A minibinder and its variants against a DUF952 domain-containing protein

The starting design is a 65-residue minibinder that lays two helices across a largely hydrophobic surface of its target, a DUF952 domain-containing protein.

Target sequence: MICHLVGRSEWAAGADGYRPASLASEGFIHFSAPEQAVATANRYYAGRADLLLVVVNPERLSAELRWEPPAPVTPAGQAPAGGTPAPGELFPHLYGTIDTAAVTIVVPFPPDPDGVFRVLPSLW

Starting design: HPGLTPEEKRRFRREVMRQMPEDYEAYLEIMGLPDTPENFRKFKRAWVEIFAPFEEEYDRLRRAQ

Predicted complex (target, then binder):
Amino acid sequence: MICHLVGRSEWAAGADGYRPASLASEGFIHFSAPEQAVATANRYYAGRADLLLVVVNPERLSAELRWEPPAPVTPAGQAPAGGTPAPGELFPHLYGTIDTAAVTIVVPFPPDPDGVFRVLPSLW
Amino acid sequence: HPGLTPEEKRRFRREVMRQMPEDYEAYLEIMGLPDTPENFRKFKRAWVEIFAPFEEEYDRLRRAQ
């Protein structure tokens, strides 16, 4: 399983074909392995209360999936809030759209009240 | 630091299962799906399966402290 982070309204607007901006600007959709999702949320989506976690079965994708290094820092030169990925860490990039049949579940992915994403902070 | 103890892993899994009903309801609304036994079984399977890697990431972070 692989995961995609997206705002609720952006996902809803894609009812007739979900095309995030990265598909046009970078040629691919950003994904994470499940174990990368929390760090990715903190790194690029700090403070977002409207995120969904879109869980996808990669075996049902028709477009090319590549495991590649993370994209460079933003054009504004801002470092991600959650730090940088580990050296040599690879992320799934989908070079096309997400097949509807590949979407397994979609769930809210909110941060804790302090704005930090954790998987069940009651265990800390 | 050692990673998560067996008791901590059981607590993690219990909390995952306790949170599931609200996320299942949200899933049905987001996807426009009816509440059926089949949809619940499909969601529960996927829900449980996704949290195994999250438990492993917690275990890794604990060891790094």

The binder's Tyr27, Ile30, Phe43 and Trp47 cover the target strand at Ile105 to Val107, while its Phe12, Phe54 and Tyr58 meet the target loop around Val119. All structures here are modeled, and every binding effect is predicted from them rather than measured. Each trial alters the parent sequence, meaning the best design so far.

Trial 1. In the binder's second helix, Trp47 touches target Val107, and Phe54 touches target Pro34, Ala37, Val38, Phe109 and Val119. Are Trp47Leu and Phe54Val together likely to reinforce the interaction?

Result: No, it is predicted to be severely undermined, with no reliable pose. The smaller side chains probably leave hydrophobic surface uncovered, though neither replacement can be blamed alone.

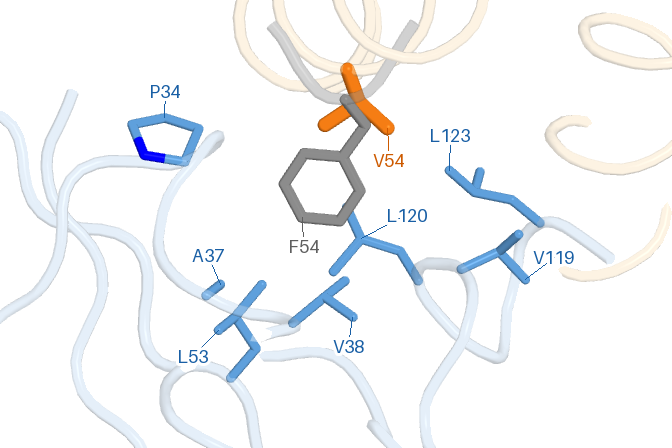
Phe54Val near target Pro34, Ala37, Val38 and Val119, with the old side chain gray, the new one orange and target residues blue. The close-ups each come from a single predicted structure, whose polar contacts are dashed; the text follows the consensus of the predictions, so the two can differ.

Trial 2. In the binder's first helix, Phe12 meets target Val119, Leu120 and Leu123, and Tyr27 meets target Ile105 and Val106. If the binder carried Phe12Tyr and Tyr27Leu, would binding get stronger?

Result: No, predicted binding weakens greatly, and the binder's placement becomes uncertain. A hydroxyl added among nonpolar residues, the loss of the tyrosine on the strand, or both could be responsible.

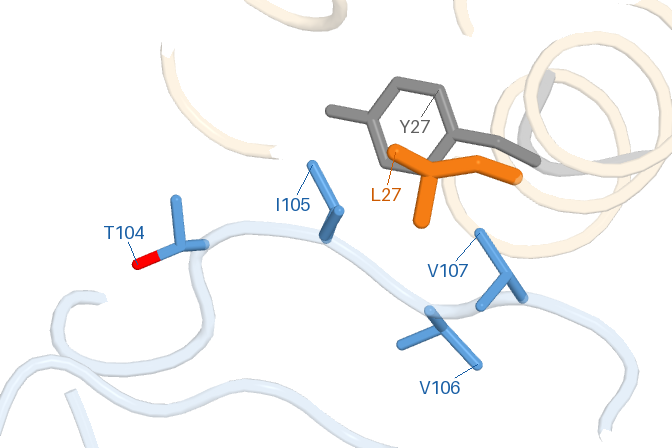
Tyr27Leu, overlaid on the parent's pose, beside target Thr104 to Val107.

Trial 3. Binder Glu22 has no lasting contact, while Tyr58 rests on target Val119 and Trp124 and hydrogen-bonds to Trp124 and the Leu120 backbone. Does a variant with Glu22Arg and Tyr58Leu bind more tightly or more loosely?

Result: Far more loosely, by prediction, with no dependable pose. Leucine's side chain cannot make those hydrogen bonds, but its effect cannot be separated from the charge reversal.

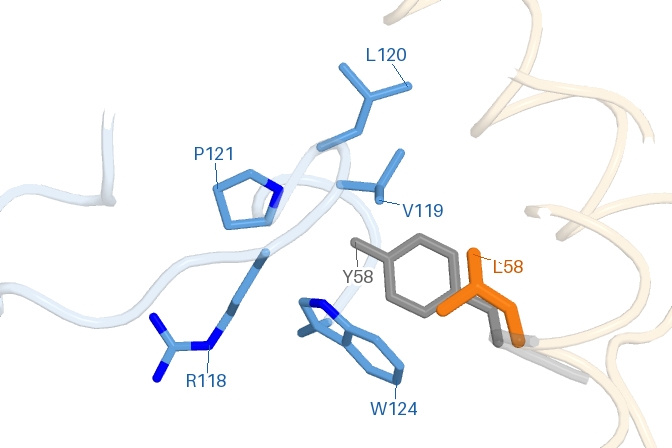
Tyr58Leu, overlaid on the parent's pose, near target Val119, Leu120 and Trp124.

Trial 4. Binder Ile50, in the second helix, touches target Val55. Would Ile50Leu hurt the binder's grip?

Result: No, the modeled grip improves. Leu50 reaches target Met1 and Pro34, and binder Glu15 gains contact with target Leu123. Leucine branches farther from the backbone, which may suit both the helix and this surface. The replacement enters the parent sequence.

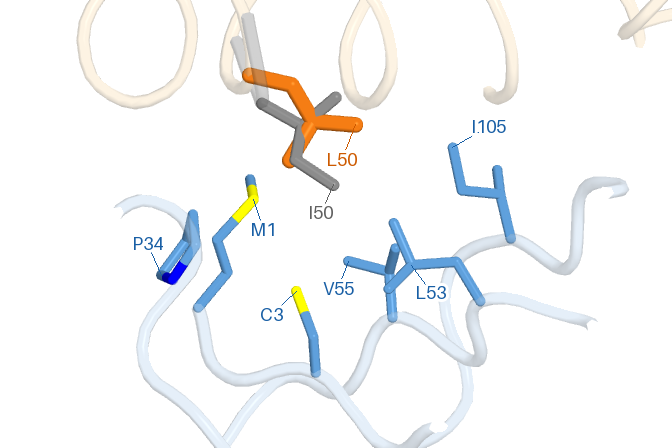
Ile50Leu among target Met1, Pro34, Leu53 and Val55.

Trial 5. Neighboring binder Phe51 makes no consistent contact with the target. What would you expect from Phe51His?

Result: Expect much stronger binding. His51 also stays off the target, so the contacts do not readily explain the gain. Elsewhere, binder Ile30 and Phe54 pick up target Arg8 and Phe109 respectively, while binder Asp23 and Pro53 lose target Val107 and Glu35. The more polar ring may act indirectly, through how the helices settle. His51 is carried forward.

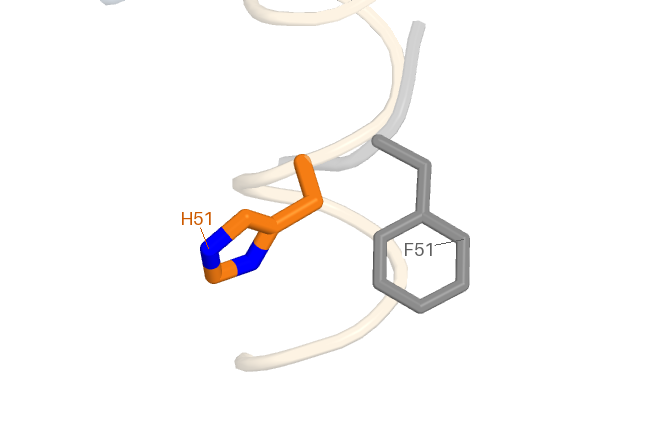
Phe51His, with no target residue near enough to draw.

Trial 6. Binder Glu49, in the second helix, only grazes target Met1. Does Glu49Gln help, hurt or make no difference?

Result: It hurts predicted binding badly, leaving no convincing pose. Glutamine is similar in size but uncharged, so the negative charge may matter, although so faint a contact does not show why.

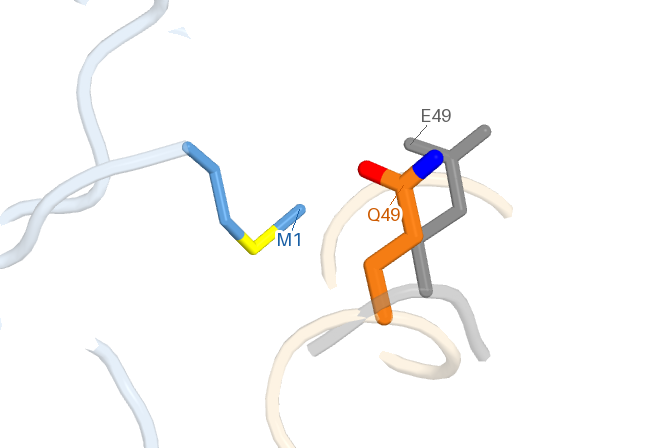
Glu49Gln, overlaid on the parent's pose, beside target Met1.

Trial 7. Binder Tyr27 lies against target Ile105 and Val106. Is Tyr27Phe likely to reinforce the interaction?

Result: No, the computed interaction is sharply undermined, and no clear pose emerges. Only the hydroxyl is removed, which suggests a polar role that the packing contacts do not reveal. Leucine in trial 2 lacks that group too.

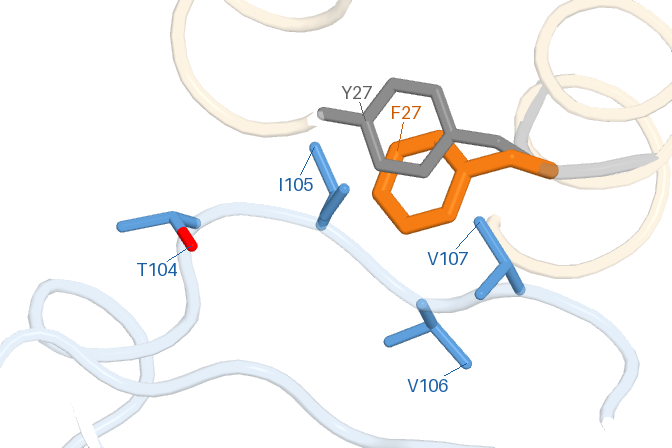
Tyr27Phe, overlaid on the parent's pose, beside target Thr104 to Val107.

Trial 8. Binder Phe54 now contacts target Pro34, Phe109 and Val119. With Phe54Leu, would binding get stronger?

Result: No, predicted binding stays about the same. Leu54 just brushes target Pro34 and Val119, and binder Ile30 loses target Arg8. The ring appears dispensable when leucine stands in, but the parent sequence keeps Phe54.

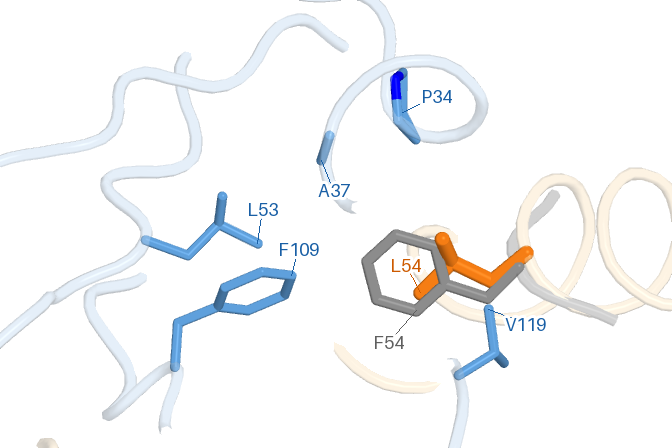
Phe54Leu near target Pro34, Phe109 and Val119.

Trial 9. Binder Glu49 still sits at the fringe of target Met1. Does the Glu49His variant bind more tightly or more loosely than the parent sequence?

Result: Much more loosely in the prediction, with no trustworthy placement. Histidine and glutamine both remove the carboxylate, strengthening the inference that its charge is useful.

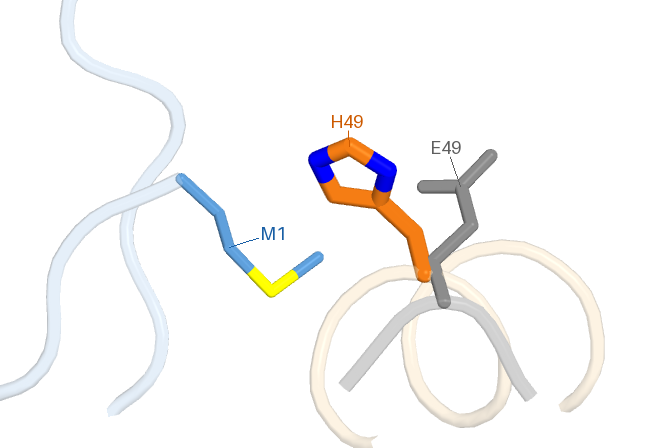
Glu49His, overlaid on the parent's pose, beside target Met1.

Trial 10. Binder Phe12 nestles against target Val119, Leu120 and Leu123. Would Phe12Leu hurt the grip?

Result: No, binding is predicted to hold steady. Leu12 keeps target Leu120 and Leu123. Binder Asp23 regains target Val107, binder Trp47 moves from target Val107 to Ile105, and binder Phe54 trades target Val119 for Leu53. This repacking may offset the smaller side chain. Phe12 stays.

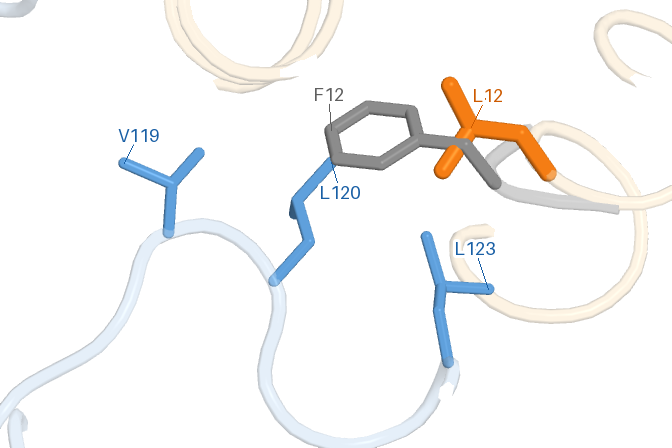
Phe12Leu against target Val119, Leu120 and Leu123.

Trial 11. Binder Ile30, in the first helix, fits among target Arg8, Leu52 and Val106. What would you expect from Ile30Trp?

Result: Expect far weaker binding, with no well-defined pose. The bulky indole probably overfills the space that isoleucine occupies.

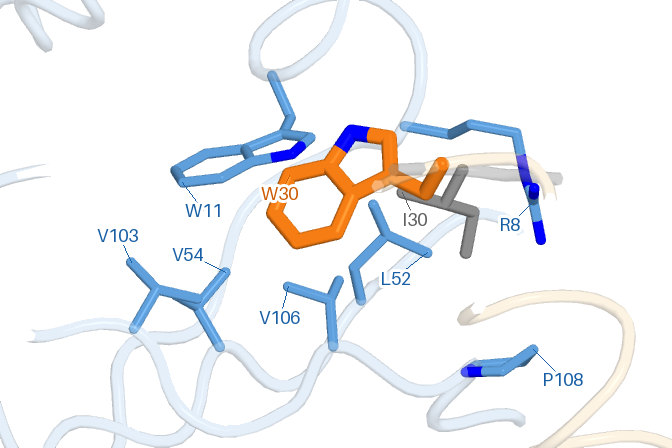
Ile30Trp, overlaid on the parent's pose, among target Arg8, Trp11, Leu52 and Val106.

Trial 12. Binder Phe43, in the second helix, covers target Ile105 and Val107. Is Phe43Arg helpful, harmful or neutral?

Result: Very harmful to predicted binding, and the binder cannot be placed reliably. These nonpolar target side chains likely offer nothing to compensate for burying a charge.

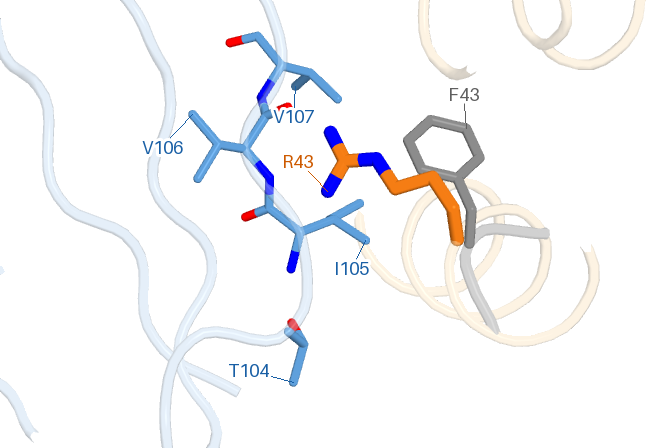
Phe43Arg, overlaid on the parent's pose, beside target Thr104 to Val107.

Trial 13. Binder Arg11, in the first helix, touches target Leu123, and binder Tyr58 now rests on target Val119 and Leu123. Are Arg11Ala and Tyr58Leu together likely to reinforce the interaction?

Result: Yes, it is predicted to be reinforced, and both replacements join the parent sequence. Ala11 has no stable contact, Leu58 keeps only target Val119, and binder Phe12 and Val16 lose target Leu123 and Leu120 respectively. These losses do not explain the gain, and neither replacement earns sole credit. The contrast with trial 3 suggests that the outcome with Leu58 depends on the accompanying changes.

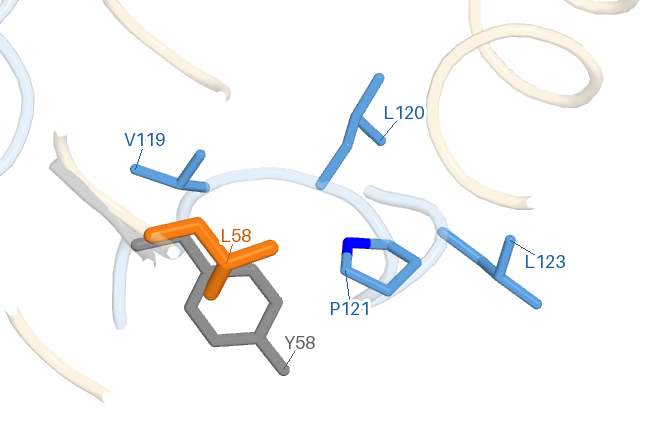
Tyr58Leu near target Val119, Leu120, Pro121 and Leu123.

Trial 14. Binder Trp47 leans on target Val107. If the binder carried Trp47Tyr, would binding get stronger?

Result: No, modeled binding is roughly unchanged. Tyr47 touches target Ile105 and Val107, while binder Glu57 loses target Glu35. Either aromatic side chain seems able to cover the strand, and Trp47 remains.

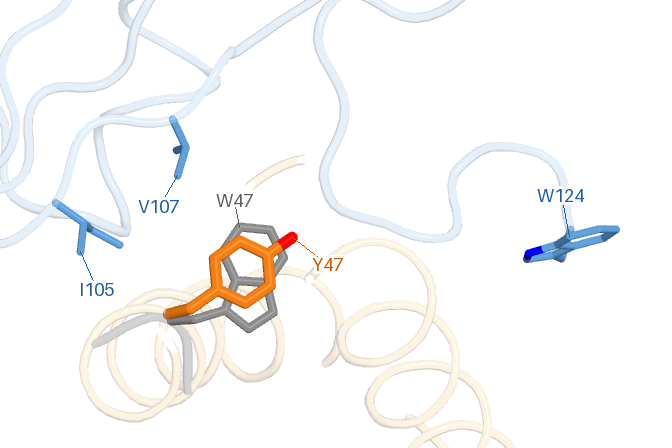
Trp47Tyr near target Ile105, Val107 and Trp124.

Trial 15. Binder Glu15, in the first helix, lies against target Leu123. Does the Glu15Leu variant bind more tightly or more loosely?

Result: Far more loosely, as computed. The binder adopts a different pose, in which Leu15 has no persistent target contact. Glutamate may help set the orientation by keeping this edge polar.

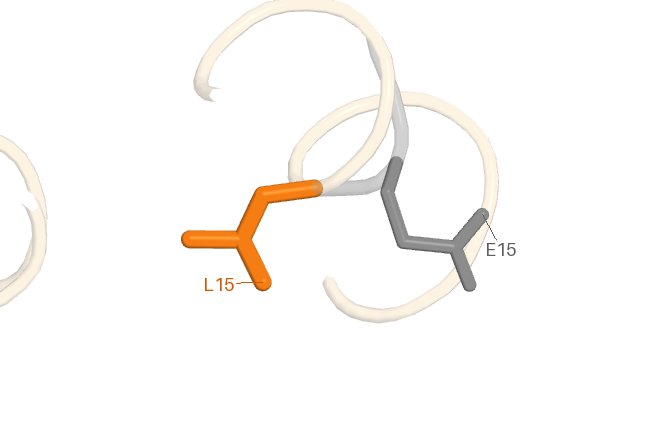
Glu15Leu, with the parent binder overlaid on the new pose and no target residue near enough to draw.

Trial 16. Binder Pro53, in the second helix, sits against target Pro34. Would Pro53Gly hurt the grip?

Result: Yes, predicted binding weakens. Gly53 only skims target Pro34 and Glu35, although binder Ile30, Glu49 and Leu50 gain target Pro108, Met1 and Pro34 respectively. Losing proline's ring probably costs both packing and rigidity.

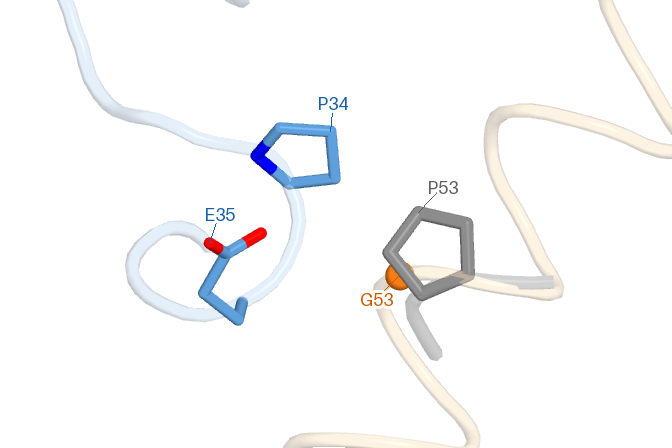
Pro53Gly beside target Pro34 and Glu35.

The best design overall comes from trial 13 and carries Arg11Ala, Ile50Leu, Phe51His and Tyr58Leu. It is predicted to bind far better than the starting design, with a confidently modeled interface.

Final design: HPGLTPEEKRAFRREVMRQMPEDYEAYLEIMGLPDTPENFRKFKRAWVELHAPFEEELDRLRRAQ

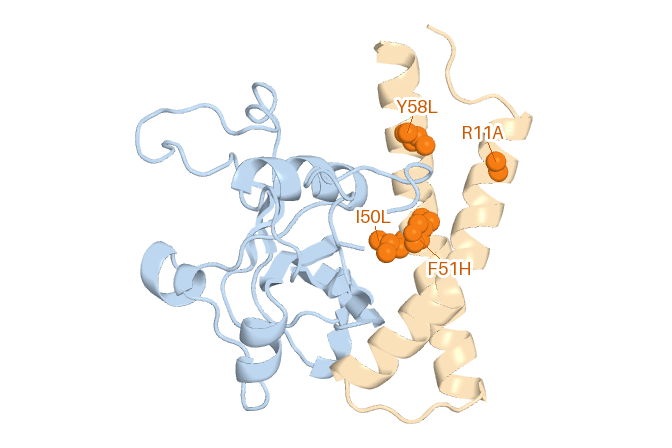
The final complex, with the target pale blue, the binder pale orange and side chains that differ from the start as orange spheres.

The predictions favor a binder that covers the target's Ile105 to Val107 strand with well-fitted, mostly nonpolar side chains: Tyr27 with its hydroxyl, a compact Ile30, Phe43, and tryptophan or tyrosine at 47. They prefer leucine at binder position 50, which ends up against target Met1, Leu53 and Val55, and proline at 53, against target Pro34. Facing the target's Val119 loop, either binder position 12 or 54 accepts leucine for phenylalanine, and Leu58 is favored together with Ala11.

At the margins of the interface and beyond, the predictions favor the binder's His51, Glu15 and Glu49. They argue against excess bulk at binder position 30, a positive charge at 43, glycine at 53, shrinking 47 and 54 together, and giving up the acidic side chain at 15 or 49.